The starting design was a nanobody modelled against immunity protein 35 of a polymorphic toxin system from Actinocorallia. No experiment lies behind this account: structures and binding outcomes alike were computed. Residues are numbered sequentially along each chain, not by an antibody scheme.

Target: MSRLEYLEDLGRELAGLGVGARVVSGEVPVLRVENPGPPVLDEVVGCEFGPGGALWFFWVGAGVLLAPVGEVGAARERVALVLAMAEGAES

Starting nanobody: QVQLQESGGGLVQAGGSLRLSCAASGSISSFNMLTWYRQAPGKQREWVATMFGLSTPYYASSVEGRFTLSRDNAKNTVYLQMNSLKPEDTAVYYCNLLSSLKLYWGQGTQVTVSS

Predicted structure:
Amino acid sequence: MSRLEYLEDLGRELAGLGVGARVVSGEVPVLRVENPGPPVLDEVVGCEFGPGGALWFFWVGAGVLLAPVGEVGAARERVALVLAMAEGAES
Amino acid sequence: QVQLQESGGGLVQAGGSLRLSCAASGSISSFNMLTWYRQAPGKQREWVATMFGLSTPYYASSVEGRFTLSRDNAKNTVYLQMNSLKPEDTAVYYCNLLSSLKLYWGQGTQVTVSS
């Protein structure tokens, strides 16, 4: 599967949780995750080789690893957790 | 416009060392990810190493322990120190940089390791 197809899979998993996300295709595909809070918090997920020589989802802005692309459910849970934490931090 | 230029390649005997440089010209707003790939004649491009943001670099198993990726932010330059070189390390080495959602590639630098 291509980097684009992996990002599309993650987008579908997030949609299943009610989290909006859109793939921005092109030479460098990324997944833009919709943040329902303040619009200044746009989160972008990329896909590149990392630990173990596997492709990994990662937060592009922070450079933080999410999960291997073969573990899309783990990536989904990590994205959902980060969004929940960001929402709570406004208090 | 950002342009990447690799340098530091050349001919070296097995067991020797080289240091590759990947220098960015122009304005760079961030270093989100930097990756080295290599491609030998007649082979598919092979991943070598990645640095995500400011974190610890990751390496392909074939080069781990021999190659070290480092960064000099003041010079907008990334280095790949290659030690204990083997003939199978012979390839054109490319760096690529993800910055502000754009992916940049260099032109490549040839590394040739003779036995």

The binder lay across the target's strands. Its M33, W47, F52 and Y58 together covered target E48 to P51, G53, F58 and L65, while L98, L101 and L103 in CDR3 reached target F58, V60, V44 and V28. Binder Y37 hydrogen-bonded to target R3 and E48, and binder N32 and T50 to the backbone of target V60 and F49, respectively.

## Round 1: F31K/M33I

Binder F31 had no stable contact, and M33 lay against target E48 and F58. Compared with the starting baseline, F31K/M33I was predicted to reduce affinity sharply. No reliable pose emerged, and the two mutations' effects could not be separated.

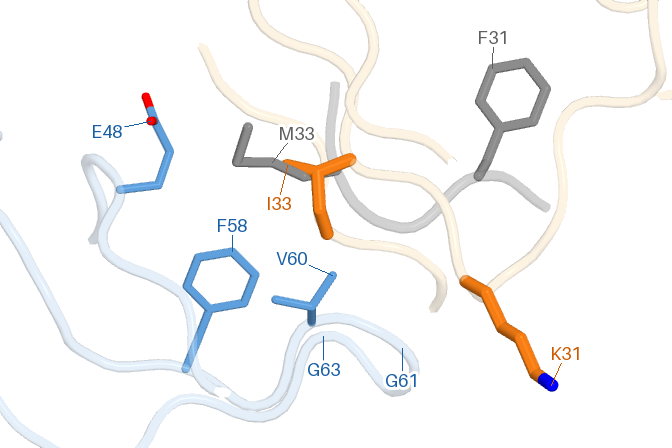
F31K/M33I near target E48, F58 and V60, with old side chains gray, new ones orange and target residues blue. Each close-up shows one of several predicted models, with close polar atoms joined by dashes; the text follows the consensus of the predictions, so the two can differ.

## Round 2: F31K/S100R

Neither F31 nor S100 of the binder consistently touched the target. Modelling F31K/S100R suggested much poorer binding, with no dependable placement. Both rounds so far included K31, which cast suspicion on that lysine without isolating it.

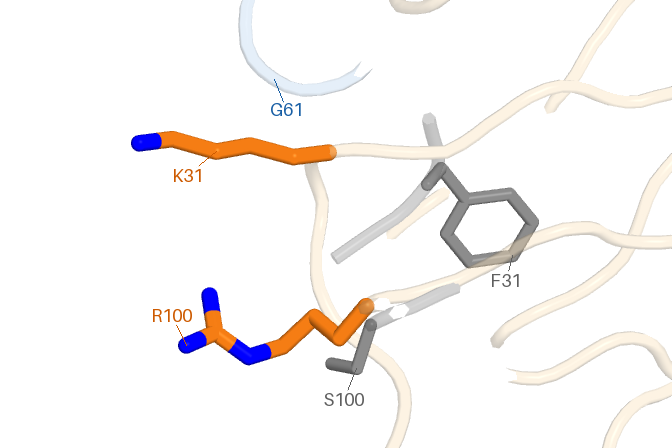
F31K/S100R, overlaid on the earlier design's pose, near target G61.

## Round 3: N32Y

Binder N32 rested on target V60 and hydrogen-bonded to its backbone. With N32Y, the predicted hold became far looser and the pose uncertain. Losing the amide's hydrogen bond may have mattered in this background.

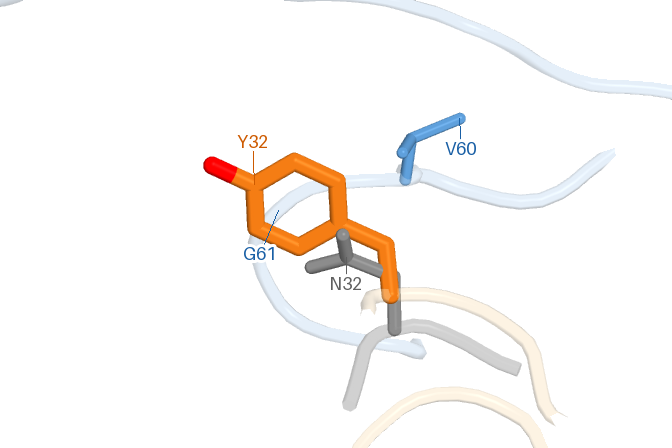
N32Y near target V60 and G61.

## Round 4: G53I/L103I

Binder G53 grazed target G63, and L103 leaned on target V28. The G53I/L103I variant was predicted to be a much weaker binder than the baseline. It found no settled pose, perhaps because a branched side chain crowded the glycine's position, though either mutation could have been responsible.

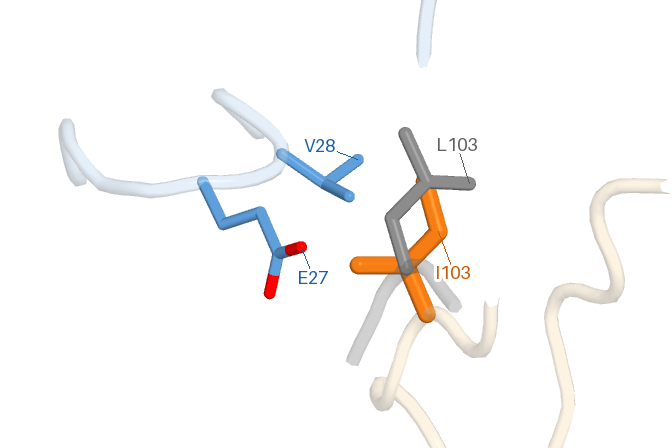
L103I near target E27 and V28.

## Round 5: L98G/L101M

Binder L98 contacted target F58 and V60, and L101 met target V44. L98G/L101M was predicted to hinder binding severely, leaving no credible pose. Removing the side chain at 98 plausibly uncovered a hydrophobic patch, but L101M may have contributed.

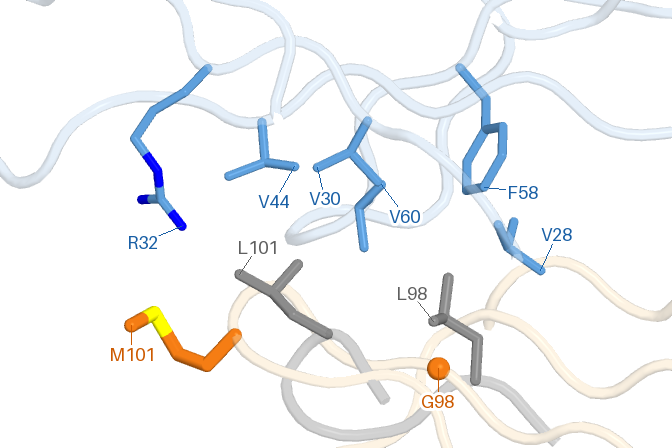
L98G/L101M near target V44, F58 and V60.

## Round 6: N32Y/Y58W

Binder N32 held target V60, while Y58 lay over target G50, P51 and L65. For N32Y/Y58W, predicted binding strength grew, and this variant became the baseline.

W58 kept the tyrosine's partners and added target F58, whereas Y32 only brushed V60. Binder F52 traded target E48, G50 and L65 for V60 and V64, and binder T35 reached E48. Since N32Y alone had fared badly, the larger indole ring probably drove the gain by covering more nonpolar surface.

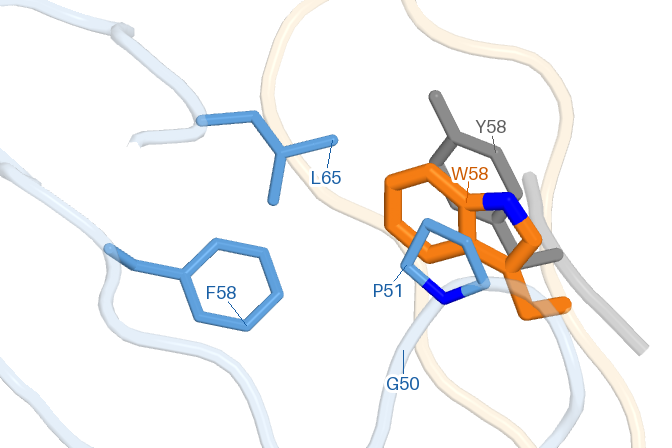
Y58W near target G50, P51, F58 and L65.

## Round 7: L98F

In the new baseline, binder L98 sat against target V60. L98F was predicted to reduce affinity greatly. No trustworthy pose remained, possibly because the rigid ring fitted poorly where leucine had sat.

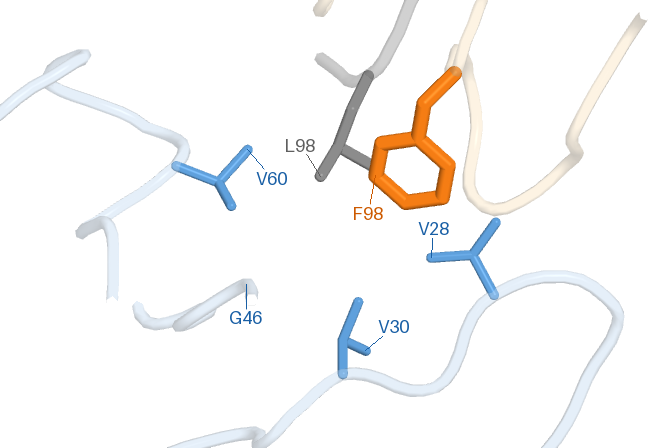
L98F near target V28, V30 and V60.

## Round 8: L98H

L98H replaced the same leucine beside target V60. The calculation suggested poorer binding. H98 touched target F58 instead, and binder W105 gained a hydrogen bond to target E27. With glycine and phenylalanine also faring poorly, this site appeared to prefer an aliphatic side chain of leucine's size.

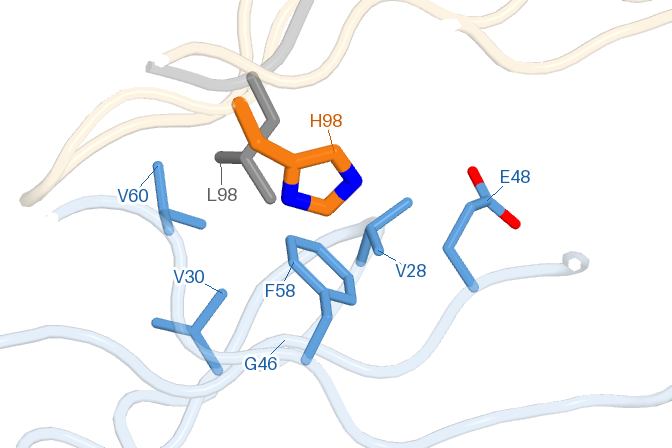
L98H near target F58 and V60.

## Round 9: F52L

Binder F52 nestled against target F58, V60, G63 and V64. F52L loosened the predicted hold. Leucine kept the other contacts but lost V60, suggesting that it filled this hydrophobic site less completely.

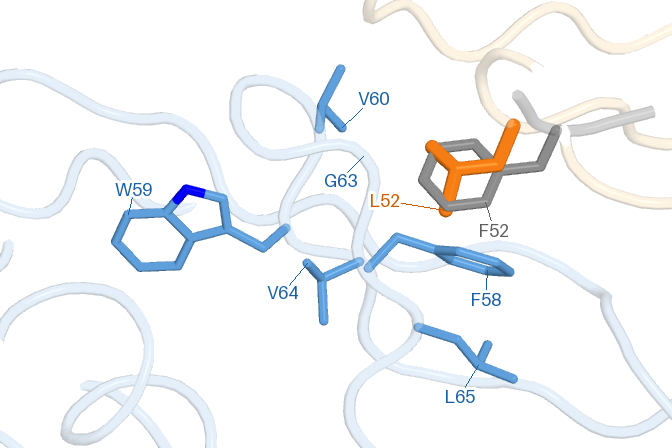
F52L near target F58, V60, G63 and V64.

## Round 10: F52Y

F52Y added a hydroxyl to that ring, amid the same target residues. The variant was modelled as a weaker binder than the baseline. Y52 retained the packing and hydrogen-bonded to the backbone of target W59, V60 and V64, so the contacts did not explain the decline. Burying the hydroxyl may have cost more than those bonds returned.

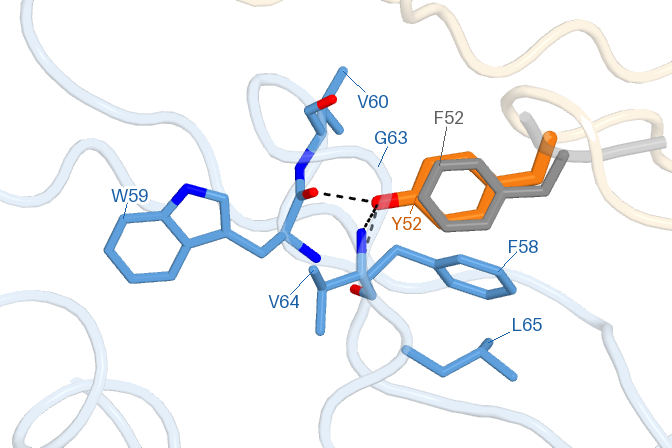
F52Y near target W59, V60 and V64.

## Round 11: F52L/L103H

Binder F52 occupied its site beside target F58 and V60, and L103 touched target V28. F52L/L103H was predicted to be roughly neutral for binding and was not retained. L52 again lost V60, while H103 stayed on V28. Histidine apparently offset the penalty of F52L, for reasons the contacts did not reveal.

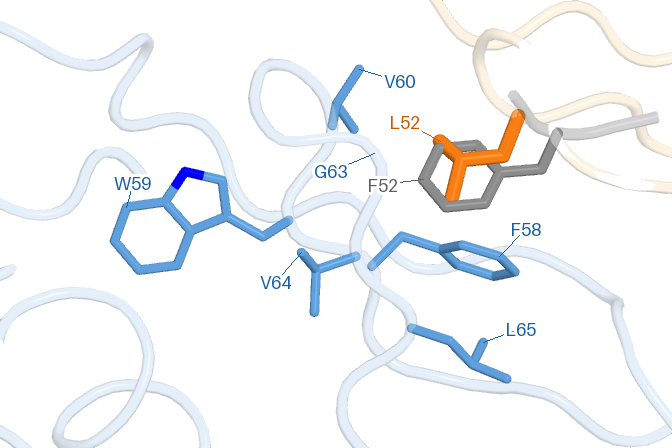
F52L near target F58, G63 and V64.

## Round 12: F31H/L101E

Binder F31 now rested on target A62 and G63, and L101 had no lasting partner. With F31H/L101E, predicted binding strength persisted, and the baseline stood. H31 kept those contacts and added target G61, including a backbone hydrogen bond. E101 skimmed target R32 and D42, and binder S100 met D42. These additions brought no evident net benefit.

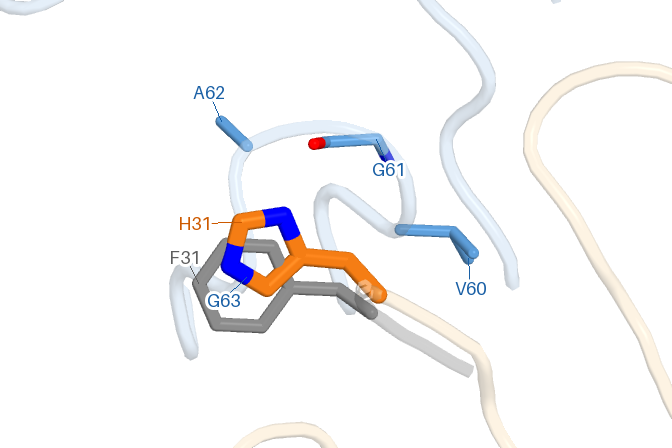
F31H near target G61, A62 and G63.

## Round 13: F31G/W58Y

Binder F31 covered target A62 and G63, and W58 spanned target G50, P51, F58 and L65. F31G/W58Y was predicted to reduce affinity. G31 scarcely reached target V60 and G61, Y58 lost F58 and L65, and binder Y37 lost its packing against target E48. Both mutations removed aromatic surface, so either could account for the decline.

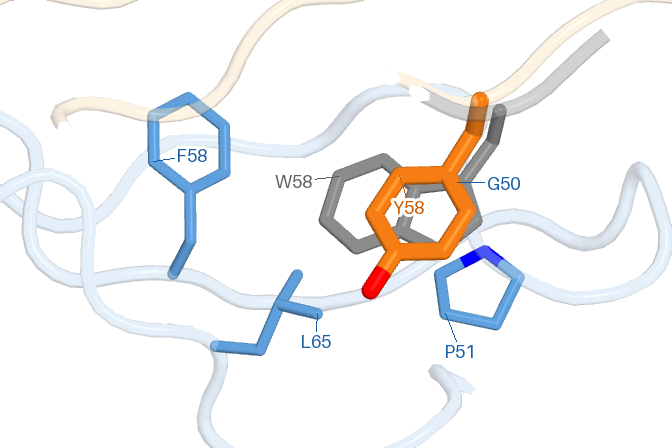
W58Y near target G50, P51, F58 and L65.

## Round 14: S99T

Binder S99 had no regular contact. Modelling S99T suggested essentially unchanged binding, and it was not kept. T99 grazed target V44 and V60 and binder L98 gained V44, but binder Y37 lost its hydrogen bond to target R3. These changes may have cancelled out.

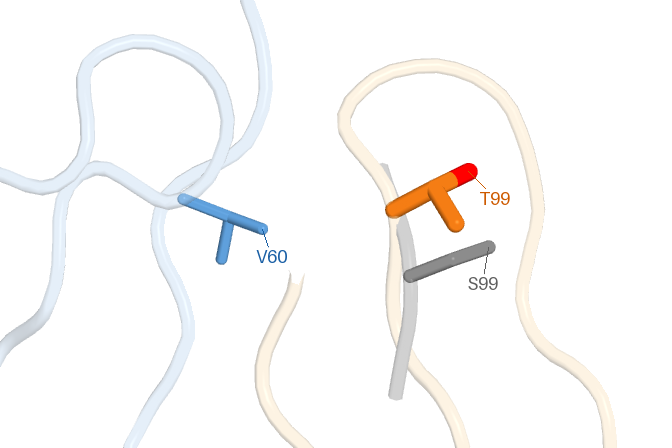
S99T near target V60.

## Round 15: F52Y/W58T

Binder F52 and W58 both contacted target F58, with V60 and P51 among their respective other partners. F52Y/W58T made the predicted hold far looser, and no convincing pose was found. The drop exceeded that of F52Y alone, implying that threonine was too small to replace the indole.

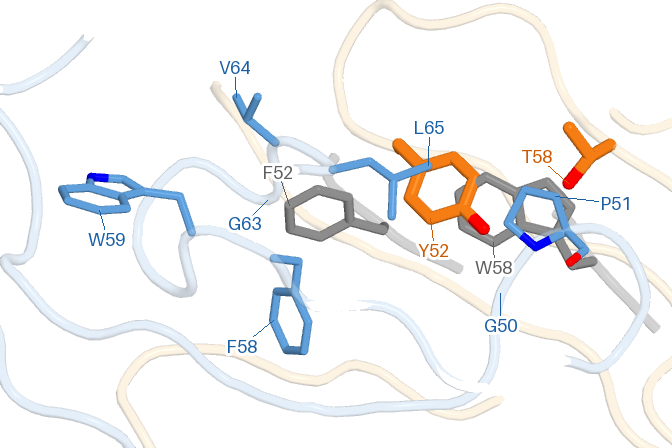
F52Y/W58T near target P51, F58, V64 and L65.

## Round 16: S100R/L101E

Binder S100 lightly touched target D42 and V44, while L101 lacked a stable partner. S100R/L101E was predicted to be the stronger binder and became the baseline.

R100 lay against target D42 and G61, and E101 brushed target R32. Binder R45 formed a salt bridge with target E27 and L98 gained V44, although Y37 lost its bond to R3. Each new charge sat near an opposite one, which plausibly helped, but neither mutation was tested alone.

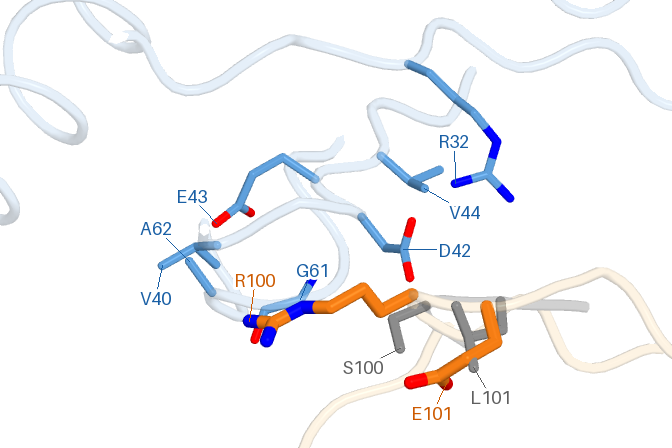
S100R/L101E near target R32, D42, E43 and G61.

## Round 17: M33I

Binder M33 contacted target E48 and F58. M33I was predicted to help binding and was retained. I33 kept both partners and added target V60, and binder Y37 regained its bond to R3. The branched side chain probably fitted this patch more snugly. Its poor showing in round 1 may therefore have reflected F31K or the earlier background.

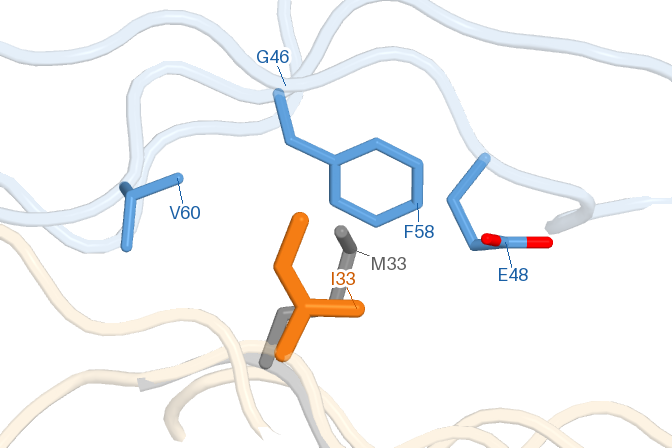
M33I near target E48, F58 and V60.

## Final design and target preferences

The best design carried N32Y/M33I/Y58W/S100R/L101E. It had a confidently modelled interface and was predicted to bind far better than the start.

Final nanobody: QVQLQESGGGLVQAGGSLRLSCAASGSISSFYILTWYRQAPGKQREWVATMFGLSTPWYASSVEGRFTLSRDNAKNTVYLQMNSLKPEDTAVYYCNLLSREKLYWGQGTQVTVSS

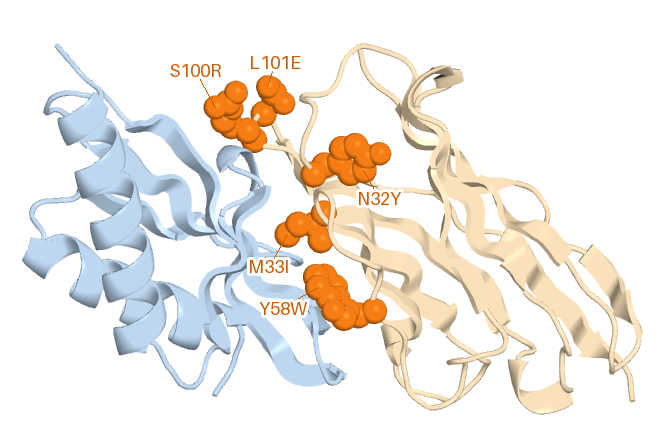
The final complex, with the target pale blue, the binder pale orange and side chains that differ from the start as orange spheres.

The predictions favored close hydrophobic coverage of the target surface around F58 and V60. On the binder, this meant isoleucine at 33, phenylalanine at 52, tryptophan at 58 reaching target P51 and L65, and leucine at 98 against target V30, V44 and V60. A ring at binder 31, phenylalanine or histidine, suited target G61 to G63.

Around this core, the favored design kept binder Y37 bonded to target R3 and E48, T50 bonded to the F49 backbone, W47 against F49 and G53, and L103 and W105 against V28. Complementary charge appeared useful in CDR3, where binder R100 ultimately formed a salt bridge with target E43.

The predictions disfavored rings at binder 98, smaller residues at 58, and tyrosine or leucine alone at 52. K31, G31, I53, G98, M101 and I103 appeared only in poorly performing pairs and remained suspect. Extra hydrogen bonds did not reliably improve predicted binding, and mutations that fared badly in one combination sometimes proved acceptable or useful in another.